# Substitutions at the interface between a nanobody and an oxidoreductase

The target is a nitroreductase family deazaflavin-dependent oxidoreductase from the Terrabacteria group.

Target sequence: MTPVDLSQFADEEYCHLTTRGRITGKPHEIEIWFVVHNGALYLMSGGMDKSDWVKNLLKDPNVAIRIAGQTFNATAALLEDKTIEREVRMKMTIKYNEWEGNDPSEWARTALAVGFEIKEN

Starting nanobody, numbered sequentially rather than by an antibody scheme: QVQLVESGGGLVQAGGSLRLSCAASGLTVYSYTMAWFRRAPGKEREFVAAIIRYDPARYYADSVKGRFTISRDHAKNTVSLQMNSLRPEDTAVYYCAATSPDDDEGYDDEENYDYWGQGTRVTVSA

Co-folded model of the target and the binder:
């Protein structure tokens, strides 16, 4: 089977991430920035590991991602590869270089990066 | 001294649109988590949408997903709620709220919000 390649969605402005609430068990969906790098999807948290969506996926990494009306099941993990991390941070800065009158470069340099592996099932 | 002032409410027919605005003073909308809540007649106040401080993350209640969009404008120091495809069930007083928490857990819990506007009324007729 051909691996899922998200490159076709790279120019979409937002994705929607659904995590399972770590206390309630209920789904929580957010609209959030993302980048695609080597066909995979990456998000970042300015609240670091204190953000609700990060806390949820650290407890249950099985998440859903919706982009341009298509939904994918994925496994989330903190990004640990420093080379990929550097590229993801650069892509975030370029893709969102002006948003709400703010420069995202400090956020992109410091936020916690999370990678998503799309499940074939 | 923090003030949040909502505007843009009014009477609209079902299927119509309204844009609410929240002008902030005494805080910067970028550095606070900003939210909209609403209270329908005879019901408890409920969460509508939030946009997270410093973070490009936005949260929506299930009842408004796909119809409402929260946004902020740092230059004008405002938060807006674009409401499309309005239904009679959206009739409520809409409140702007702000908080600066240590984390973003509980963005949908009104008890976590420190500052509130006086509200603006939206009436959606059948």
């Amino acid at each position: 089977m051909t691996p899922v390649d998200l490159s076709q969605f790279a120019d979409e402005e937002y994705c929607h991430l659904t995590t399972r609430g770590r206390i309630t068990g209920k789904p929580h969906e957010i609209e959030i920035w993302f980048v695609v790098h080597n066909g995979a999807l990456y998000l970042m948290s300015g609240g670091m590991d204190k953000s609700d969506w990060v806390k949820n996926l650290l407890k249950d990494p099985n998440v859903a991602i919706r982009i341009a009306g298509q939904t994918f099941n994925a496994t989330a993990a903190l990004l640990e590869d420093k080379t990929i991390e550097r590229e993801v941070r650069m892509k975030m800065t370029i893709k969102y270089n002006e948003w709400e009158g703010n420069d995202p470069s400090e956020w992109a340099r410091t936020a916690l990066a999370v990678g998503f592996e799309i499940k074939e099932n | 001294q923090v003030q949040l002032v909502e505007s843009g409410g009014g009477l609209v027919q079902a299927g119509g649109s309204l844009r609410l605005s929240c002008a902030a003073s005494g805080l910067t909308v970028y550095s606070y988590t900003m939210a909209w809540f609403r209270r329908a007649p005879g019901k408890e106040r409920e969460f509508v949408a939030a946009i997270i401080r410093y973070d490009p993350a936005r949260y929506y209640a299930d009842s408004v997903k796909g119809r409402f969009t929260i946004s902020r404008d740092h230059a004008k120091n405002t938060v807006s709620l674009q409401m499309n495809s309005l239904r009679p069930e959206d009739t409520a007083v809409y409140y702007c709220a702000a908080t600066s928490p240590d984390d973003d857990e509980g963005y949908d819990d009104e008890e976590n919000y420190d500052y509130w506007g006086q509200g603006t009324r939206v009436t959606v007729s059948a």

However plausible they appear, all structures and binding effects described here are computed, not measured.

## Round 1

Put simply, substituting Y to F at position 54, P to H at 56, D to H at 104 and N to D at 112 makes the nanobody bind more tightly in the prediction. In CDR2, Y54 only grazes target W107, whereas F54 rests against target G46 and G47 and hydrogen-bonds through its backbone to G46 and W107. H56 gains a backbone hydrogen bond with target W33, plausibly because histidine supplies the amide hydrogen that proline lacks. Between them, D55 gains hydrogen bonds to target S45, G47 and W53.

In CDR3, position 104 trades contact with target S51 and D52 for a backbone bond to R22, while binder position 112 remains unengaged. No single substitution can be credited, and all four enter the working design.

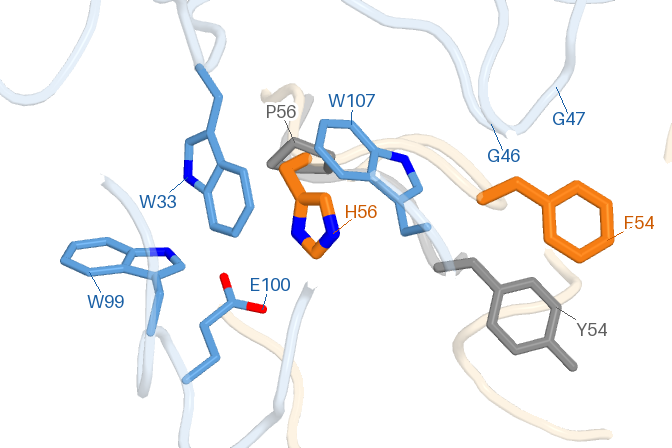
Y to F at 54 and P to H at 56, with old side chains gray, new ones orange, and target residues including W33, G46 and W107 blue. Only one of the repeated predictions is pictured each time, with dashes for its possible hydrogen bonds; the text follows the consensus of the predictions, so the two can differ.

## Round 2

With D to Y at position 55, A to N at 57, D to Y at 103 and H to R at 104, predicted target engagement falls far below that of the working design. No reliable complex emerges, so only the former contacts offer clues. Binder D55 hydrogen-bonds to target S45, G46, G47, S51 and W53, a polar niche probably too tight for tyrosine. Replacing D103 also removes the charge that pairs with target R22 and K55.

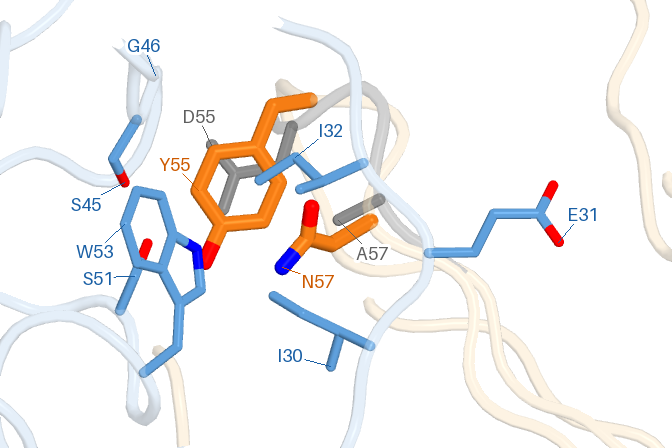
D to Y at 55 and A to N at 57, overlaid on the earlier pose near target I32, S45 and W53.

## Round 3

The predicted effect of E to D at position 105 and Y to F at 107 is detrimental, and neither is kept. D105 stays against target G21, I23 and T24 and adds hydrogen bonds, but stops packing against H28. F107 preserves contact with target D52. Farther away, binder D55 and H56 lose their bonds to the backbones of target G47 and W33, respectively, suggesting that small CDR3 changes can disturb how CDR2 sits.

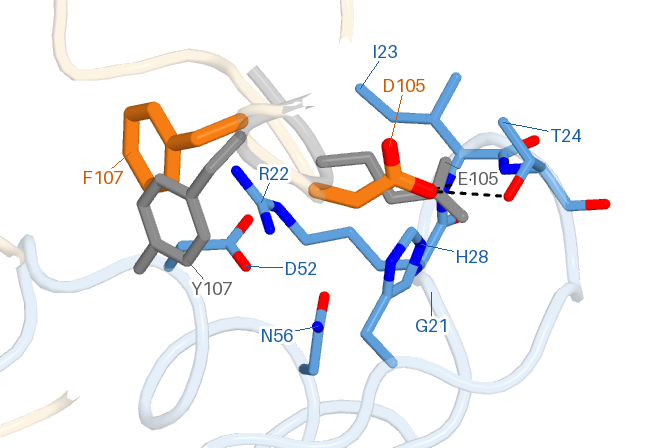
E to D at 105 and Y to F at 107, beside target T24, H28 and D52.

## Round 4

Per the model, Y to M at position 30, F to L at 54 and D to L at 55 probably lower affinity sharply. The nanobody cannot be placed with confidence. Leucine resembles aspartate in size but cannot accept side-chain hydrogen bonds from the target loop around G46, making position 55 a likely contributor.

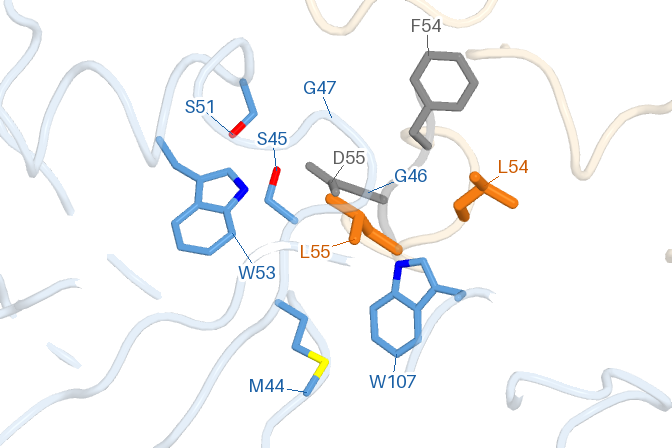
F to L at 54 and D to L at 55, with target S45, G46, G47 and W53.

## Round 5

In short, H to G at position 56 and H to V at 104 are predicted to loosen binding greatly. The bound arrangement becomes uncertain. Glycine removes the ring that lies against target W33 and W107 and may make CDR2 too flexible. The bond from position 104 to target R22 uses the binder's backbone, which valine could in principle still offer.

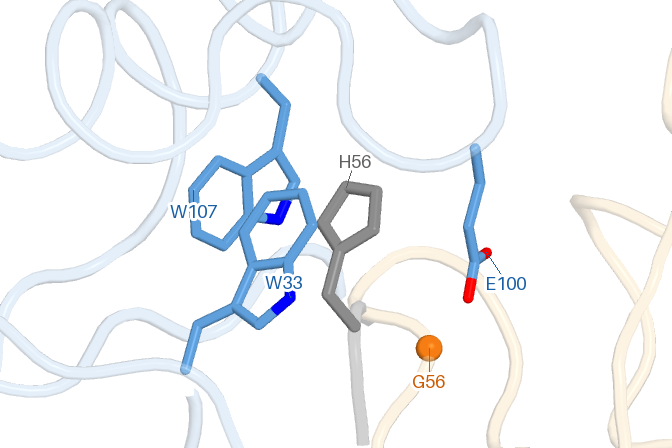
H to G at 56, with target W33, E100 and W107.

## Round 6

After Y to V at position 30, A to I at 57, H to K at 104 and Y to N at 107, modelled engagement is much reduced. I57 reaches target I30 and W53 as well as I32, but binder F54 loses its backbone bond with target G46, and D55 exchanges its bond to target S45 for one to W107. The extra bulk may displace these neighbours. K104 also disengages, and N107 only brushes target D52.

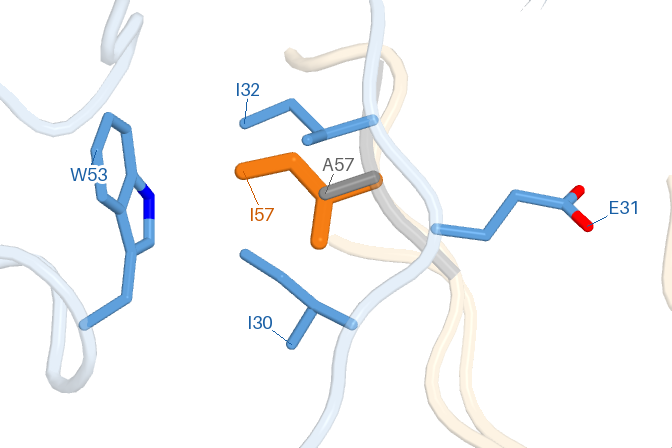
A to I at 57, with target I30, I32 and W53.

## Round 7

The computed effect of D to R at position 55, H to M at 56 and A to Y at 57 is strongly unfavorable. No dependable structure results. Arginine brings length and positive charge to a niche that accommodates a short acid, and tyrosine may crowd target I32.

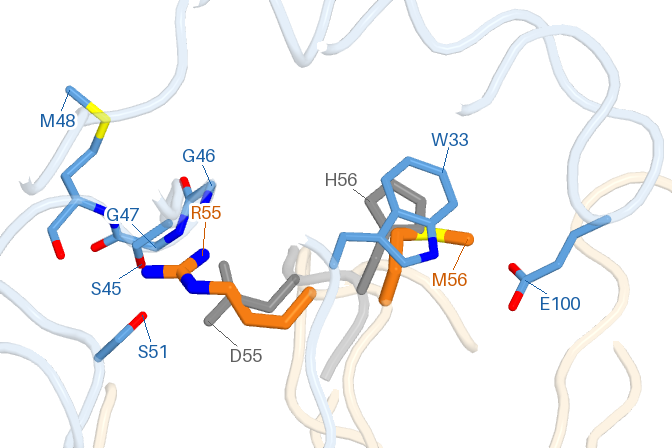
D to R at 55 and H to M at 56, overlaid on the earlier pose near target W33, S45 and G46.

## Round 8

According to the model, A to K at position 57, R to L at 58 and H to E at 104 probably cut affinity severely. The variant has no convincing placement. In the working design, A57 touches target I32, while R58 lies against target Y14 and pairs its backbone with that of E31. A long, charged lysine may be incompatible with this close approach to the target strand.

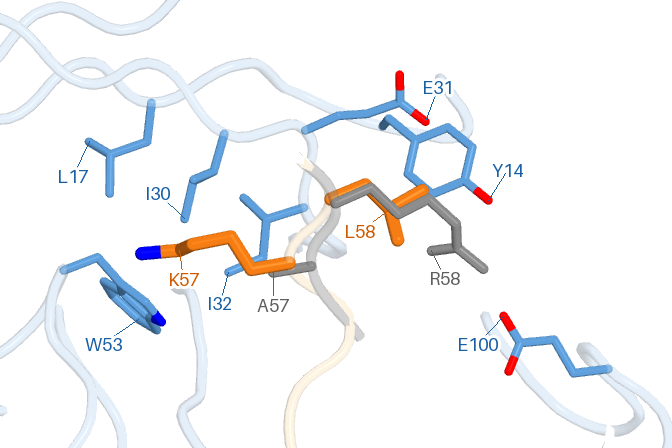
A to K at 57 and R to L at 58, overlaid on the earlier pose near target Y14, E31 and I32.

## Round 9

Taken together, H to G at position 56, H to V at 104, Y to F at 107 and E to G at 110 make predicted binding far weaker. The complex is again unresolved. The pair from round 5 recurs, removing the ring beside target W33 and W107, and the additional substitutions do not rescue it.

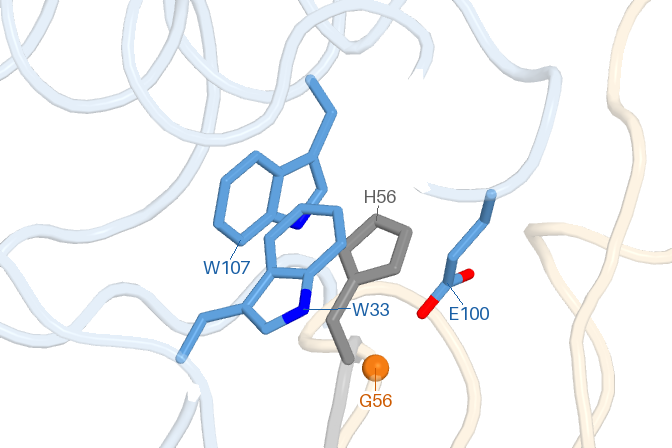
H to G at 56, beside target W33, E100 and W107.

## Round 10

With D to P at position 55, A to Y at 57, E to D at 105 and G to S at 106, expected engagement drops steeply. New contacts cannot be assigned reliably. Proline removes the carboxylate that bonds around target S45 and constrains the CDR2 backbone, although the accompanying substitutions may share responsibility.

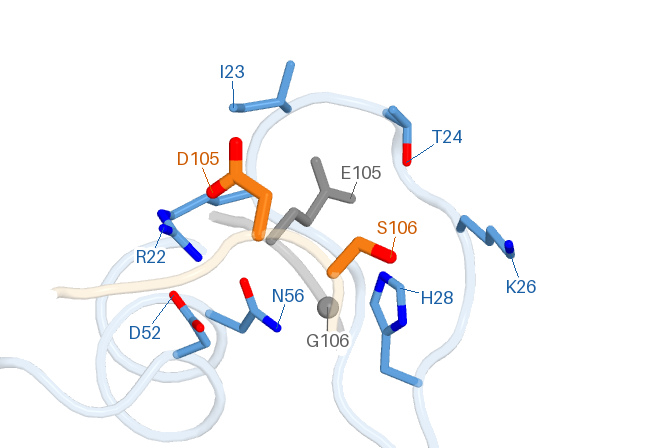
E to D at 105 and G to S at 106, overlaid on the earlier pose near target T24, H28 and D52.

## Round 11

The modelled effect of F to A at position 54 and E to P at 105 is highly detrimental. No trustworthy binding geometry remains. Alanine lacks the ring beside target G46 and G47, and proline cannot reproduce glutamate's hydrogen bonds to target I23 and T24, so both binder loops probably suffer.

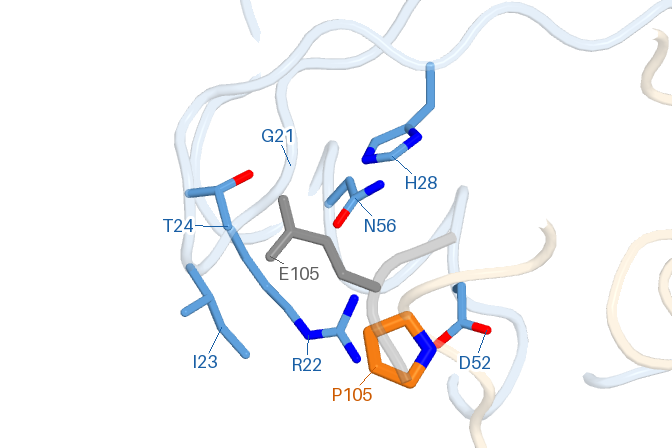
E to P at 105, overlaid on the earlier pose near target I23, T24 and H28.

## Round 12

Per the model, D to Y at position 103, E to T at 105 and G to N at 106 probably reduce affinity greatly. Y103 lies against target G47 and K50 but forfeits the salt bridges to R22 and K55. Neither T105 nor N106 holds a lasting contact. Gains elsewhere, including a bond from binder Y60 to target E31, apparently cannot replace the acidic anchors.

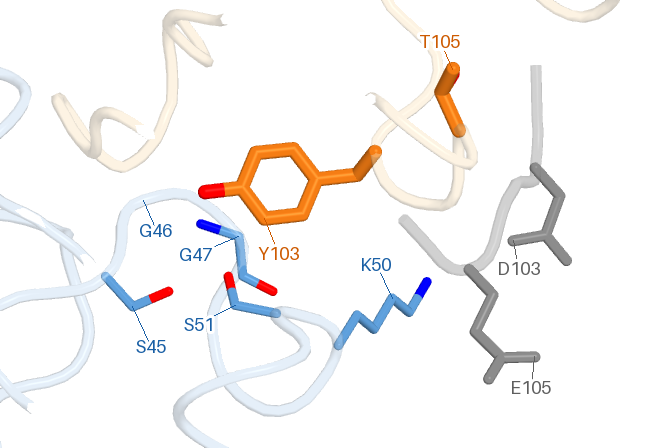
D to Y at 103 and E to T at 105, with the old binder overlaid on the new pose near target G47 and K50.

## Round 13

Put simply, F to Y at position 54, Y to H at 59 and E to M at 105 leave a much weaker predicted binder. Its orientation on the target is uncertain. Methionine keeps glutamate's reach without the carboxylate that bonds to target I23 and T24. Restoring Y54 may also undo part of the gain from round 1.

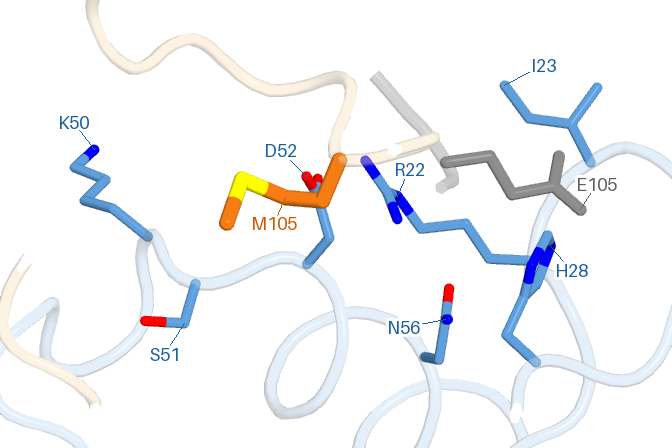
E to M at 105, overlaid on the earlier pose near target R22, I23 and H28.

## Round 14

Following H to G at position 56, P to G at 101, Y to F at 107 and D to P at 109, computed engagement is far lower. No credible complex forms. Binder positions 101 and 109 have no stable contacts to lose, so the missing H56 ring is again a plausible cause, though altered CDR3 shape could contribute.

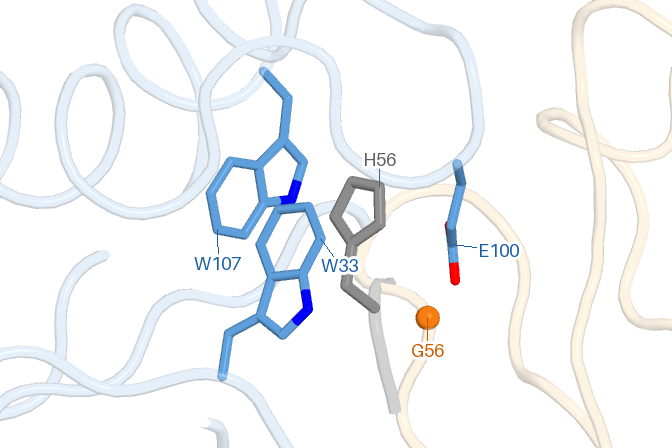
H to G at 56, near target W33, E100 and W107.

## Round 15

The predicted effect of Y to R at position 59, H to Y at 104 and E to S at 105 is severely detrimental. All the new residues merely skim the target. Position 59 loses its packing against target E29 and I30, and serine seems too short to reach target I23 and T24. Binder H56 also loses its backbone bond with target W33.

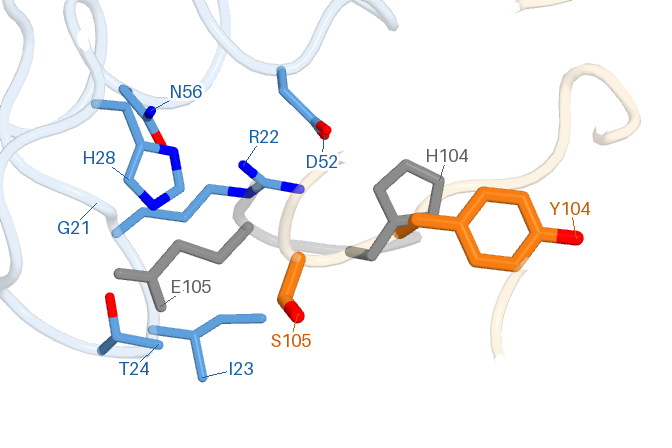
H to Y at 104 and E to S at 105, with target R22, T24, H28 and D52.

## Round 16

According to the model, H to I at position 104, D to G at 109 and Y to F at 113 probably raise affinity, and they join the working design. I104 keeps the backbone bond to target R22, while binder positions 109 and 113 remain without steady contacts. G106 gains a backbone bond to target D52, and D55 loses its bond to target S51. CDR3 may settle differently, but the contacts do not identify the responsible substitution.

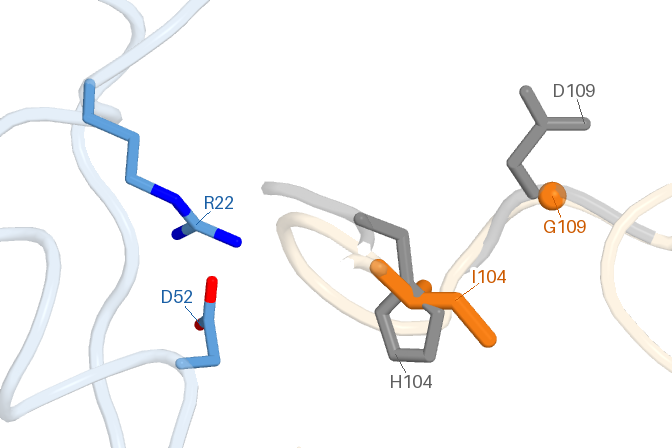
H to I at 104 and D to G at 109, with target R22 and D52.

## Round 17

In short, P to D at position 101 and E to G at 110 tighten predicted binding, and both are carried forward. Neither position steadily touches the target before or after. Binder I104 gains packing and a backbone bond with target D52, but D103 approaches that same negative charge. Binder D55 loses bonds to target S45 and G47, as does binder D102 to target K55. These mixed changes do not explain the gain, which may arise indirectly from loop shape.

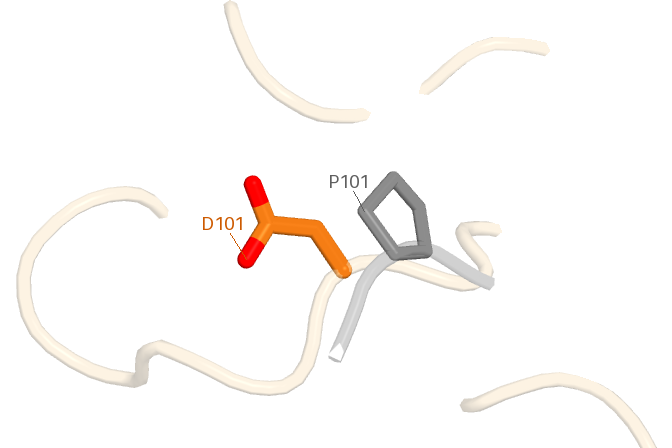
P to D at 101, with no target residue near enough to draw.

## Round 18

With H to F at position 56, R to I at 58 and E to F at 105, predicted engagement falls far below that of the working design. F56 adds contact with target W99 but loses the backbone bond with W33. I58 retains backbone pairing with target E31 while giving up Y14 and a salt bridge to E100. F105 lacks glutamate's bonds to target T24 and H28. Hydrophobic bulk appears to be a poor replacement for these polar interactions.

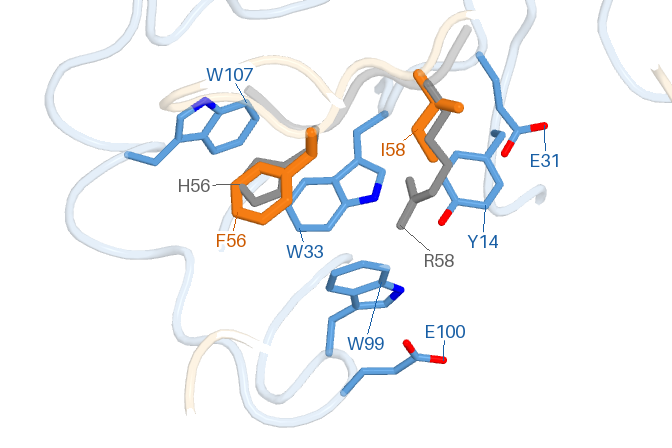
H to F at 56 and R to I at 58, with target Y14, E31, W33, W99 and E100.

## What the target asks of a binder

The best design is that of round 17, which also carries the substitutions from rounds 1 and 16 and is predicted to bind far better than the starting nanobody.

Final sequence: QVQLVESGGGLVQAGGSLRLSCAASGLTVYSYTMAWFRRAPGKEREFVAAIIRFDHARYYADSVKGRFTISRDHAKNTVSLQMNSLRPEDTAVYYCAATSDDDIEGYDGGEDFDYWGQGTRVTVSA

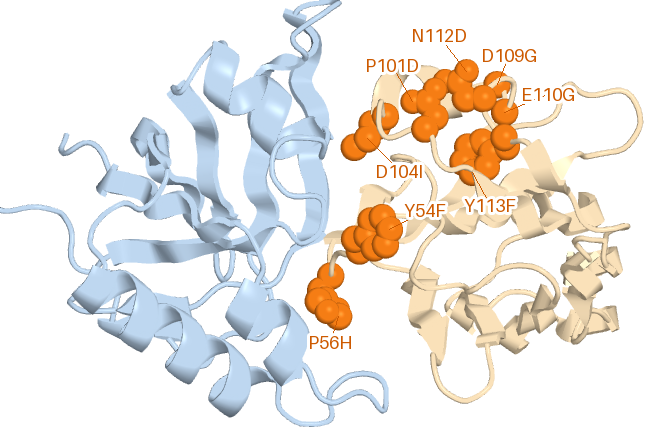
The final complex, with the target pale blue, the binder pale orange and side chains that differ from the start as orange spheres.

The predictions favor an interface carried by CDR2 and CDR3, although each positional preference is an inference because no substitution is tested alone. In CDR2, they favor phenylalanine at 54 against target G46, aspartate at 55 bonding to target G46 and W53, and histidine at 56 against target W33 and W107. A small alanine at 57 suits target I32, and arginine at 58 reaches target Y14, E31 and E100. Framework K65 and H74 add polar contacts with target E29 and N102.

In CDR3, the favored residues are aspartate at 103, pairing with target R22 and K55, and glutamate at 105, bonding to target T24 and H28. Position 104 bonds through its backbone and accommodates histidine or isoleucine, while noncontacting positions such as 101, 109 and 110 offer room for adjustment. The predictions disfavor replacing the acids at 55, 103 and 105, placing glycine at 56, enlarging 57 or making 58 hydrophobic.